# An antibody Fv against a pyrroline-5-carboxylate reductase family protein

The surface this antibody covers is a patch of helices and adjoining loops, where acidic side chains and arginines lie among hydrophobic ones. It belongs to a pyrroline-5-carboxylate reductase family protein from Mycobacteriales, possibly a single domain of it. All structures and binding outcomes here come from computation, and none has been measured.

Target: MTRIAIIGGGKIGEALISGLLQAGHAIRDLVVAEQYQPRAEELIAEYSIRVSTIADAAEGADVIVVAVKPNDVESALTELAKVDLDGDLEQLIVS

Starting design: VH: EVQLVESGGGLVQPDGSLRLSCAVSGYSISDILQLNWIRQTPGKGLEWVASVGRKGFTNYNPSVKGRITISRDGSKNTFYLQMNSLRAEDTAVYYCAKITVEGPSLYTDVWGQGTLVTVSS VL: DIQLTQSPSSLSASVGDRVTITCRASKSISYYDFKFLNWYQQKPGRAPKLLIYAASNLQSGVPSRFSGSGSGTDFTLTISSLQPEDFATYYCQQLLEPPFTFGQGTKVEIK

Computed backbone of the complex, before any changes:
């Protein structure tokens, strides 16, 4: 089972969540890192998706997708750099 | 004013089937962010059973997965809970409850009155 | 699954007493400033009624004697001066991830 961490729950992040579920990924294999509470709550209500910090979402992920706005990419990558990603990570995708 | 009314409960034999309804008035079901089915027994208290989001994505408690399905009918403004292969532990009062986002937080704000399902032993 | 354990399971109290109920989660349900915990009141024969959302926010129409606090795994519901209408069963619920579990309940009785 491929564990996918989606960094950012904005429009791009939600489109990925919806698309992955429609493509047959199990919701339990997805996690989204979203730091704006009203948005995180909307995503839980729509998809029943797990929400966490960037560090917790990235830990143990097979795939990490950085789905934040361009202005926020450096900040997100800085937080990801603090995580020990060892040999479990297969892909890092920046959109 | 938004109201939810459950119906369809009753006595059923083990391994039987039953369909519960949650009729919604005062609000379109297409605008409900999440509709939940929650059941209650004297011994186990409250248990979340299943939910459906506005975009139709469903989720189920592992305890009922494979036996229970949520559906909806926009023309009747009604949600349904189809229950198959019923067991004694499914005996409970079943509530439907909606979640609305207002301001910065999400919370369950409207409940139905409940409908009793009894699975004979 | 996230288990919620309430303490006490029941209590007896007099009108005017301060009552504190705790809810402990098996893992953190608080991330950043987010606290994914609701408190409900239920009277016999009635559906649950929301009291507190996001751990500490009072639902509209709920008396100010009710309050909630906590973060991480440890949360409390407090009734500052118990009234006759507050004798009921109280439940916490986590809203972080499915299954969206409830605590086992705390029954508050007159005595």
């Amino acid at each position: 089972m491929t564990r996918i961490a989606i960094i950012g729950g904005g429009k791009i992040g939600e489109a990925l969540i919806s698309g992955l579920l429609q493509a047959g990924h199990a919701i339990r294999d997805l996690v989204v890192a979203e730091q704006y509470q009203p948005r995180a709550e909307e995503l839980i209500a729509e998809y029943s998706i797990r929400v966490s910090t960037i560090a917790d979402a990235a830990e143990g992920a097979d795939v990490i997708v950085v789905a934040v706005k361009p202005n926020d990419v450096e900040s997100a990558l800085t937080e990801l750099a603090k995580v020990d990603l060892d040999g479990d990570l297969e892909q890092l995708i920046v959109s | 004013e938004v109201q939810l009314v459950e119906s369809g409960g009753g006595l059923v034999q083990p391994d039987g089937s039953l369909r519960l309804s949650c009729a919604v008035s005062g609000y379109s079901i297409s605008d409900i962010l999440q509709l939940n089915w929650i059941r209650q027994t004297p011994g186990k208290g409250l248990e979340w059973v299943a939910s459906v989001g506005r975009k139709g994505f469903t989720n189920y408690n592992p305890s009922v997965k494979g036996r229970i399905t949520i559906s909806r009918d926009g023309s009747k403004n009604t949600f349904y809970l189809q229950m198959n292969s019923l067991r004694a532990e499914d005996t409970a009062v079943y509530y439907c409850a909606k979640i609305t986002v207002e301001g910065p937080s999400l919370y369950t704000d409207v409940w139905g009155q409940g409908t009793l399902v009894t699975v004979s032993s | 699954d996230i288990q919620l354990t309430q303490s006490p399971s029941s209590l007896s109290a007099s009108v005017g007493d301060r009552v504190t109920i705790t809810c402990r989660a098996s893992k953190s349900i608080s991330y950043y400033d987010f606290k994914f915990l609701n408190w409900y009141q239920q009277k016999p024969g009635r559906a649950p009624k929301l009291l507190i959302y996001a751990a500490s926010n009072l639902q509209s129409g709920v008396p100010s004697r009710f309050s909630g606090s906590g973060s991480g795994t440890d949360f409390t519901l407090t009734i500052s001066s118990l009234q006759p209408e507050d004798f009921a069963t109280y439940y916490c619920q986590q809203l972080l991830e499915p299954p969206f579990t409830f605590g086992q309940g705390t029954k508050v009785e007159i005595k």

Numbering runs sequentially along each chain, without an antibody numbering scheme. Antibody residues are marked heavy or light, and unmarked residues are the target's. Each design is made from the best so far, the incumbent, and compared with it.

## Design 1

Heavy K55N and F57H (CDR-H2), with light L95W (CDR-L3), are expected to make little difference. Heavy Asn55 loses the lysine's salt bridge to Glu14 but keeps a backbone hydrogen bond to Glu46. Heavy His57 trades packing on Ser18, Leu21 and Gln22 for hydrogen bonds to Glu46, while light Trp95 rests on Glu41 and Ile44. Gains and losses may cancel, and the starting design stays.

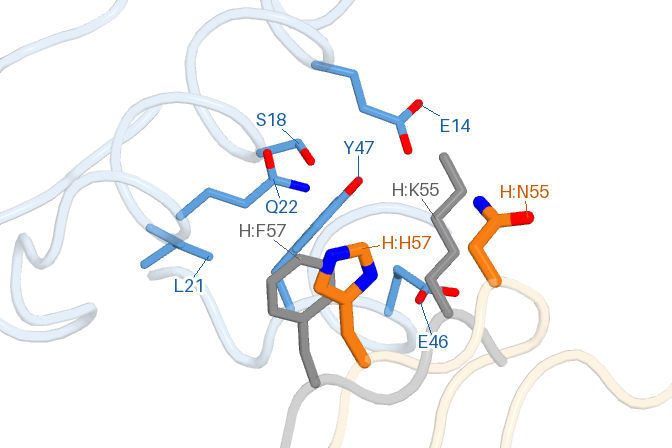
Heavy F57H and K55N near Glu14, Leu21, Glu46 and Tyr47, with old side chains gray, new ones orange and target residues blue. Each close-up shows one of several predicted models, with close polar atoms joined by dashes; only those that persist from model to model count as bonds in the text.

## Design 2

Heavy G53V (CDR-H2) with light Y32F (CDR-L1) and L95K is expected to hurt badly. No reliable binding pose emerges, so the cause is uncertain. Heavy Gly53 lies beside Ala45 and Glu46, where a branched side chain may not fit.

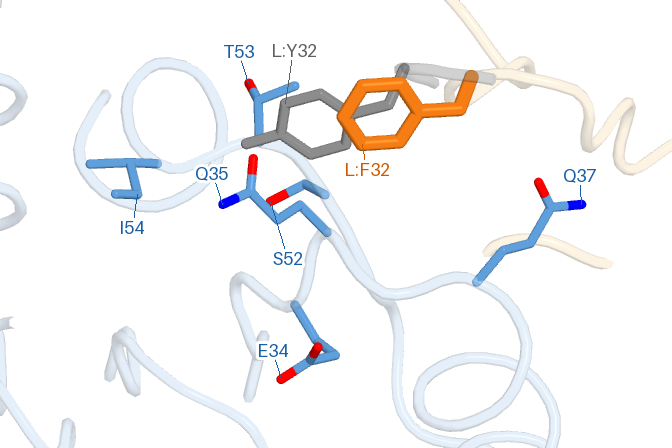
Light Y32F near Gln35 and Thr53.

## Design 3

Heavy R54F and light F36Y are expected to help, and this design becomes the incumbent. The pose shifts. Heavy Arg54 only grazed Glu46, but the backbones of heavy Phe54, Gly56 and Phe57 now all hydrogen-bond to it. In CDR-L1, light Tyr36 leaves the phenylalanine's place on Ile44 and brushes Arg50. Better seating of CDR-H2 may explain the gain, though neither mutation is tested alone.

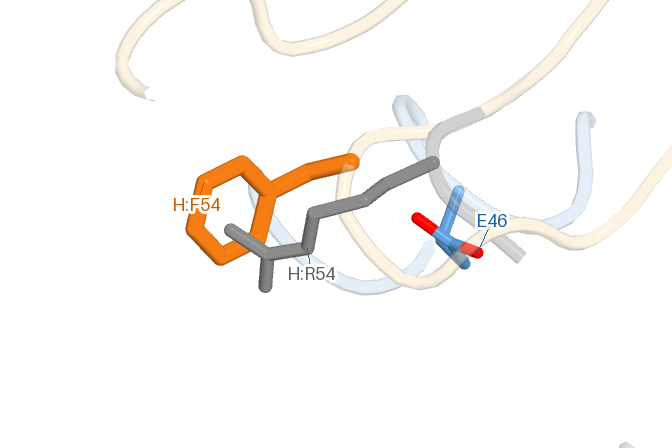
Heavy R54F beside Glu46.

## Design 4

Light Y32G and L96F are expected to help, and both are carried forward. Light Phe96 packs against Arg50, as the leucine did, and adds a backbone hydrogen bond to it. An aromatic ring is a good partner for arginine's flat, charged end. Light Gly32 gives up the tyrosine's packing on Asp56 and hydrogen bond to Glu59, but light Tyr31 settles onto Asp56 and heavy Val101 onto Ala45.

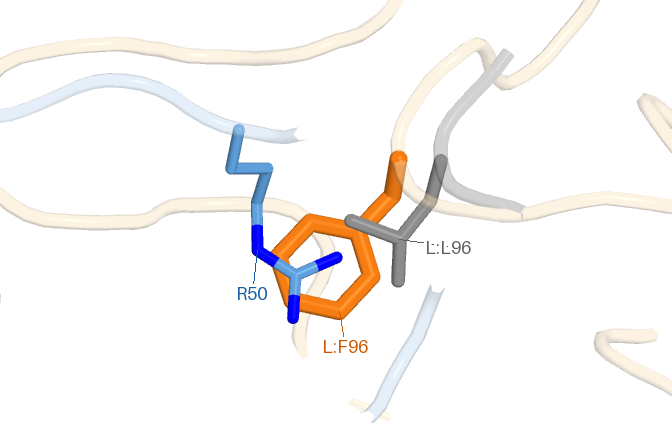
Light L96F beside Arg50.

## Design 5

With heavy L33K (CDR-H1) and light G32Y, predicted binding is about level, and the incumbent stands. Heavy Lys33 packs on Ala45 just as leucine does. Light Tyr32 recovers Asp56 and Glu59 while light Tyr31 loses its packing on Asp56, so the two tyrosines may substitute for each other there.

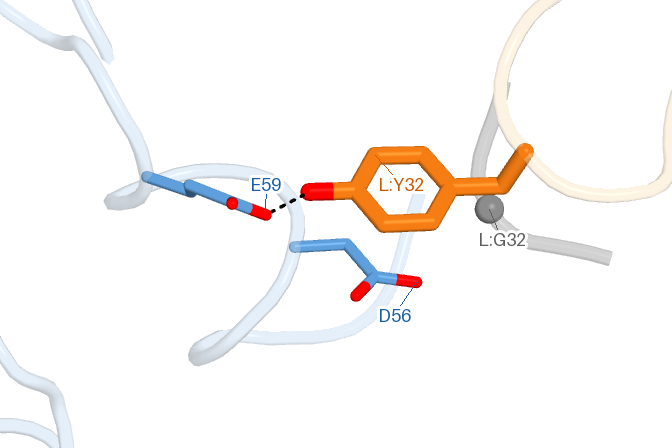
Light G32Y with Asp56 and Glu59.

## Design 6

Heavy N59F and light P98L are expected neither to help nor to hurt, so neither is kept. Heavy Phe59 spreads over Ile27, Tyr47 and Ser48, where asparagine only skimmed Ile27. Light Leu98 takes over proline's contact with Ile27. Losses elsewhere, including light Tyr36 on Arg50 and light Phe100 on Ser48, may offset the added packing.

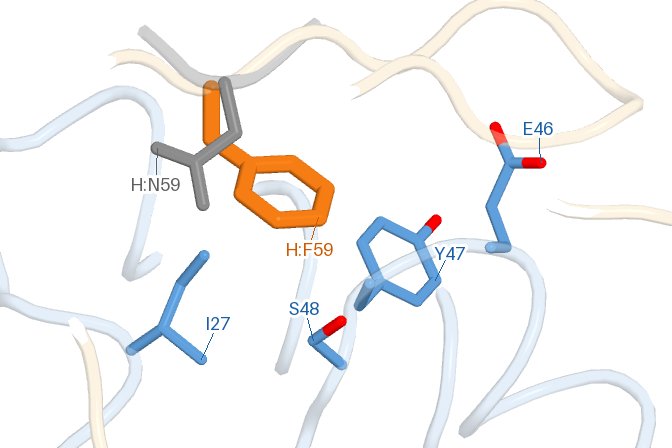
Heavy N59F near Ile27, Tyr47 and Ser48.

## Design 7

Combining heavy K55P and F57L with light G32V is expected to hurt severely. The complex cannot be placed with confidence. In the incumbent, heavy Lys55 and Phe57 both bond to Glu46 through their backbones. Proline lacks an amide hydrogen and constrains the loop, making it a plausible but unproven cause.

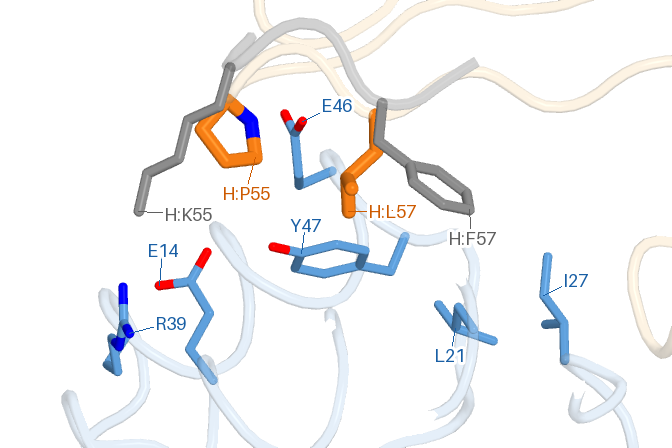
Heavy K55P and F57L overlaid on the incumbent's pose, near Glu14, Leu21, Glu46 and Tyr47.

## Design 8

Heavy F57W with light Y36E and E97Y is expected to hurt greatly. Heavy Trp57 keeps the bond to Glu46 and reaches Ser18 and Gln22, though it leaves Ile27. Light Tyr97 adds Ile27 to the glutamate's packing on Arg28. The damage may lie at Arg50: light Glu36 loses the tyrosine's contact despite its complementary charge, and light Phe96 loses its backbone bond.

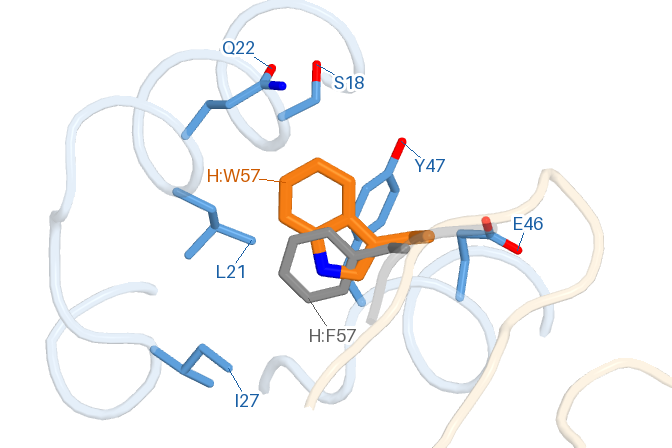
Heavy F57W among Ser18, Leu21, Gln22, Glu46 and Tyr47.

## Design 9

Heavy G103L (CDR-H3) with light Y36H and F96L is expected to hurt. Heavy Leu103 replaces glycine's backbone hydrogen bond to Glu41 with packing on Gln37 and Glu41. Light His36 loses hold of Arg50, and light Leu96 touches it without the backbone bond. Heavy Gln34 also loses its hydrogen bond to Ser48. The new packing apparently cannot repay these losses.

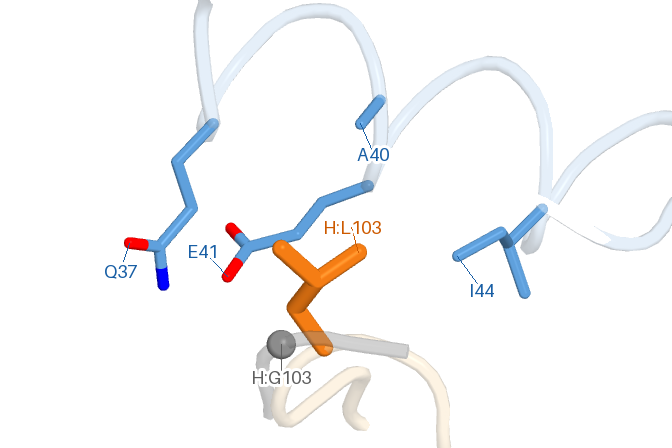
Heavy G103L near Gln37 and Glu41.

## Design 10

Two proline replacements, heavy P104A and light P98A, are expected to hurt. Heavy position 104 makes only glancing contact before and after, while light Ala98 no longer reaches Ile27. Since leucine keeps that contact in design 6, side-chain reach may matter more there than proline's rigidity.

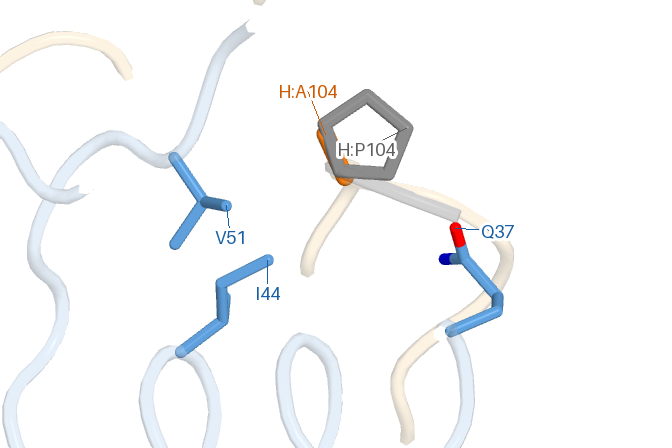
Heavy P104A near Gln37 and Ile44.

## Design 11

Light Y36M and F100S are expected to hurt sharply. The original rings lie against Arg50 and Ser48 respectively, and neither replacement holds a lasting contact. The bond from heavy Gln34 to Ser48 also disappears, suggesting that the rings help support the surrounding interface.

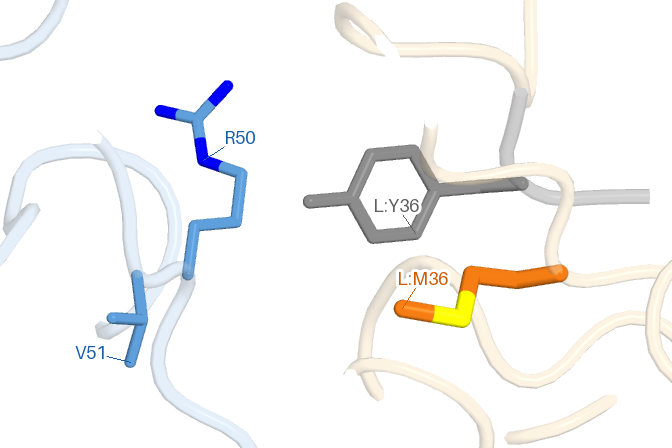
Light Y36M near Arg50 and Val51.

## Design 12

A large loss in predicted binding follows heavy L106P with light Y31A and F96R. Light Tyr31 spans Val31, Arg50, Ser52 and Asp56, whereas alanine retains only Arg50. Light Arg96 gives up the ring's hold on Arg50 and brings positive charge close to both Arg28 and Arg50. Heavy Pro106 keeps Ile44 but loses Ser48. Lost packing and repulsion probably outweigh the new bonds to Arg28.

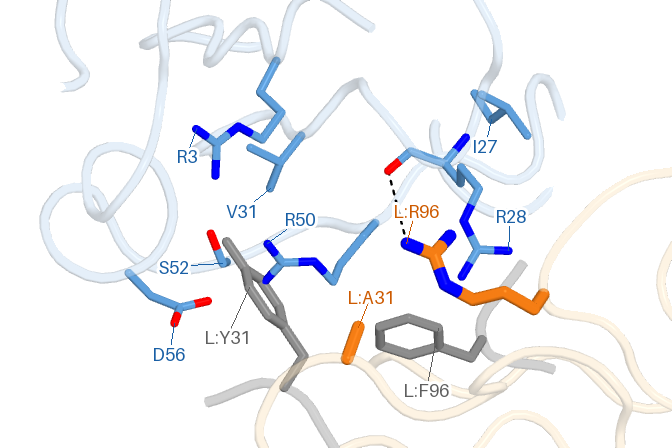
Light Y31A and F96R near Arg28, Val31, Arg50, Ser52 and Asp56.

## Design 13

Heavy Q34R and P104N with light P98L are expected to hurt substantially. Heavy Arg34 bonds to the backbones of Ala45 and Glu46 but loses glutamine's bond to Ser48. Heavy Asn104 gains bonds to Gln37 and the Val51 backbone, while light Leu98 only grazes Ile27. Arginine may be too long for its site, though the contacts do not fully explain so large a loss.

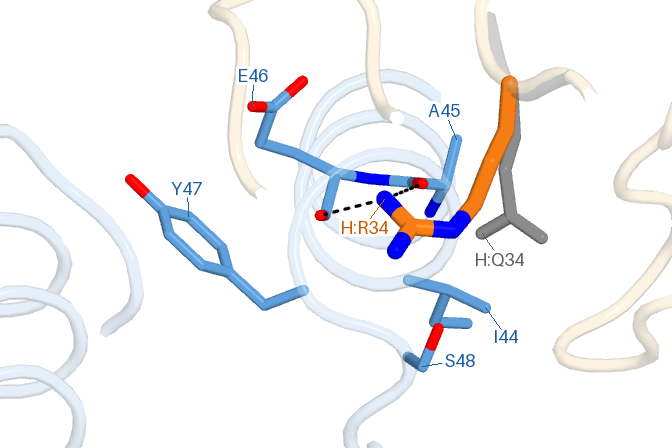
Heavy Q34R near Ala45, Glu46 and Ser48.

## Design 14

Light G32Y, E97D and P98L are expected to help, giving a new incumbent. Where light Glu97 simply packed on Arg28, the shorter aspartate adds a salt bridge and a hydrogen bond to its backbone. Light Tyr32 regains Asp56 and Glu59, and light Leu98 covers Ile27. Those two mutations appeared in designs 5 and 6 without net benefit, which points toward the aspartate without isolating it.

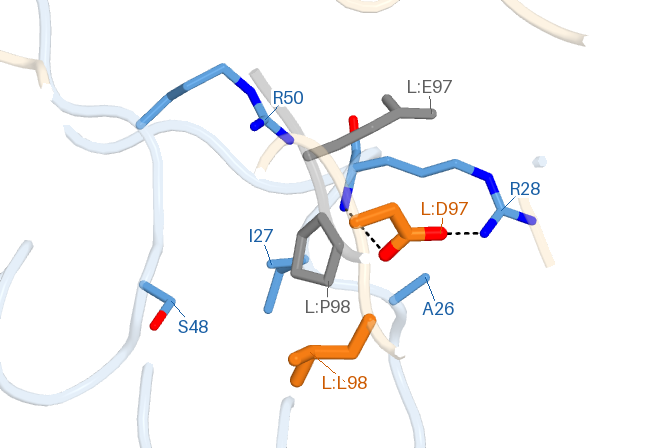
Light E97D and P98L near Ile27 and Arg28.

## Design 15

Heavy G53M and light L98V are expected to hurt considerably. Light Val98 still meets Ile27. Heavy Met53 packs on Glu46, which glycine only skimmed, but heavy Gln34 loses Ser48 and heavy Phe54 loses Glu42. As in design 2, a side chain at heavy position 53 may crowd its neighbors.

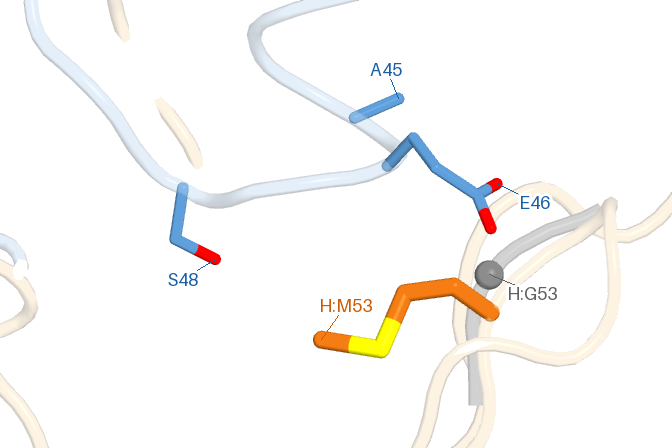
Heavy G53M near Ala45, Glu46 and Ser48.

## Design 16

Heavy N59F, P104N and L106I leave predicted binding essentially unchanged and are not kept. Heavy Phe59 packs on Ile27 and Tyr47, where asparagine had no stable contact. Heavy Asn104, like proline, touches the target lightly. Heavy Ile106 loses most of leucine's packing on Ile44 and Ser48, and light Asp97 loses its bond to the Arg28 backbone, perhaps cancelling the gain.

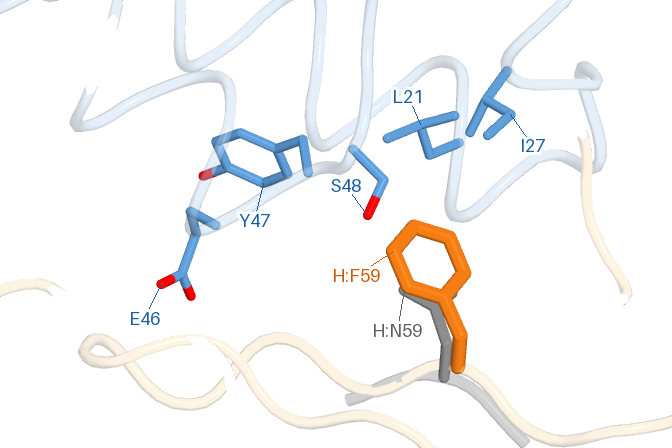
Heavy N59F near Ile27 and Tyr47.

## What the target wants

Design 14 is the best overall, with a confidently modelled interface and far better predicted binding than the start. It carries heavy R54F and light F36Y, L96F, E97D and P98L, with light Tyr32 restored.

Final design: VH: EVQLVESGGGLVQPDGSLRLSCAVSGYSISDILQLNWIRQTPGKGLEWVASVGFKGFTNYNPSVKGRITISRDGSKNTFYLQMNSLRAEDTAVYYCAKITVEGPSLYTDVWGQGTLVTVSS VL: DIQLTQSPSSLSASVGDRVTITCRASKSISYYDFKYLNWYQQKPGRAPKLLIYAASNLQSGVPSRFSGSGSGTDFTLTISSLQPEDFATYYCQQLFDLPFTFGQGTKVEIK

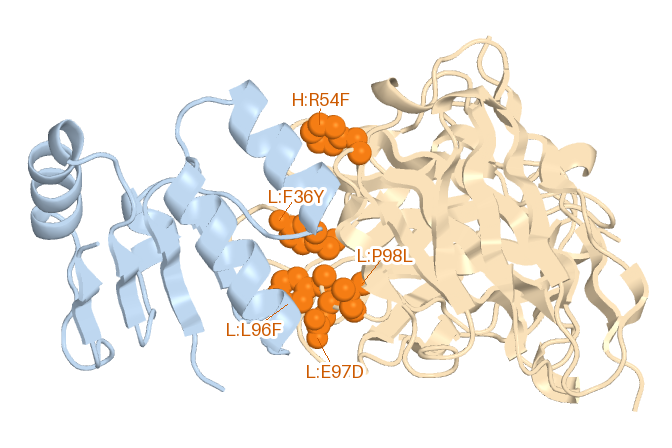
The final complex, with the target pale blue, the antibody pale orange and side chains that differ from the start as orange spheres.

Because mutations came in groups, preferences at single positions are inferences. The predictions favor a CDR-H2 whose backbone, from heavy Phe54 to Phe57, bonds to Glu46, with glycine at heavy 53 and a ring at heavy 57 against Tyr47. The salt bridge from heavy Lys55 to Glu14 appears negotiable. Heavy Gln34 suits the gap between Ala45 and Ser48, and every design that loses its Ser48 bond fares worse. In CDR-H3, heavy Gly103 bonds to Glu41 while heavy Val101 and Leu106 cover Ile44.

In the light chain, the predictions favor aromatic rings at positions 31, 36 and 96 around Arg50, aspartate at 97 for Arg28, and a nonpolar side chain at 98 large enough to reach Ile27. They weigh against bulk at heavy 53, proline at heavy 55, arginine at heavy 34 or light 96, and removing the rings at light 31, 36 or 100. Extra packing alone, as at heavy 59, brings no predicted gain when established contacts slip elsewhere.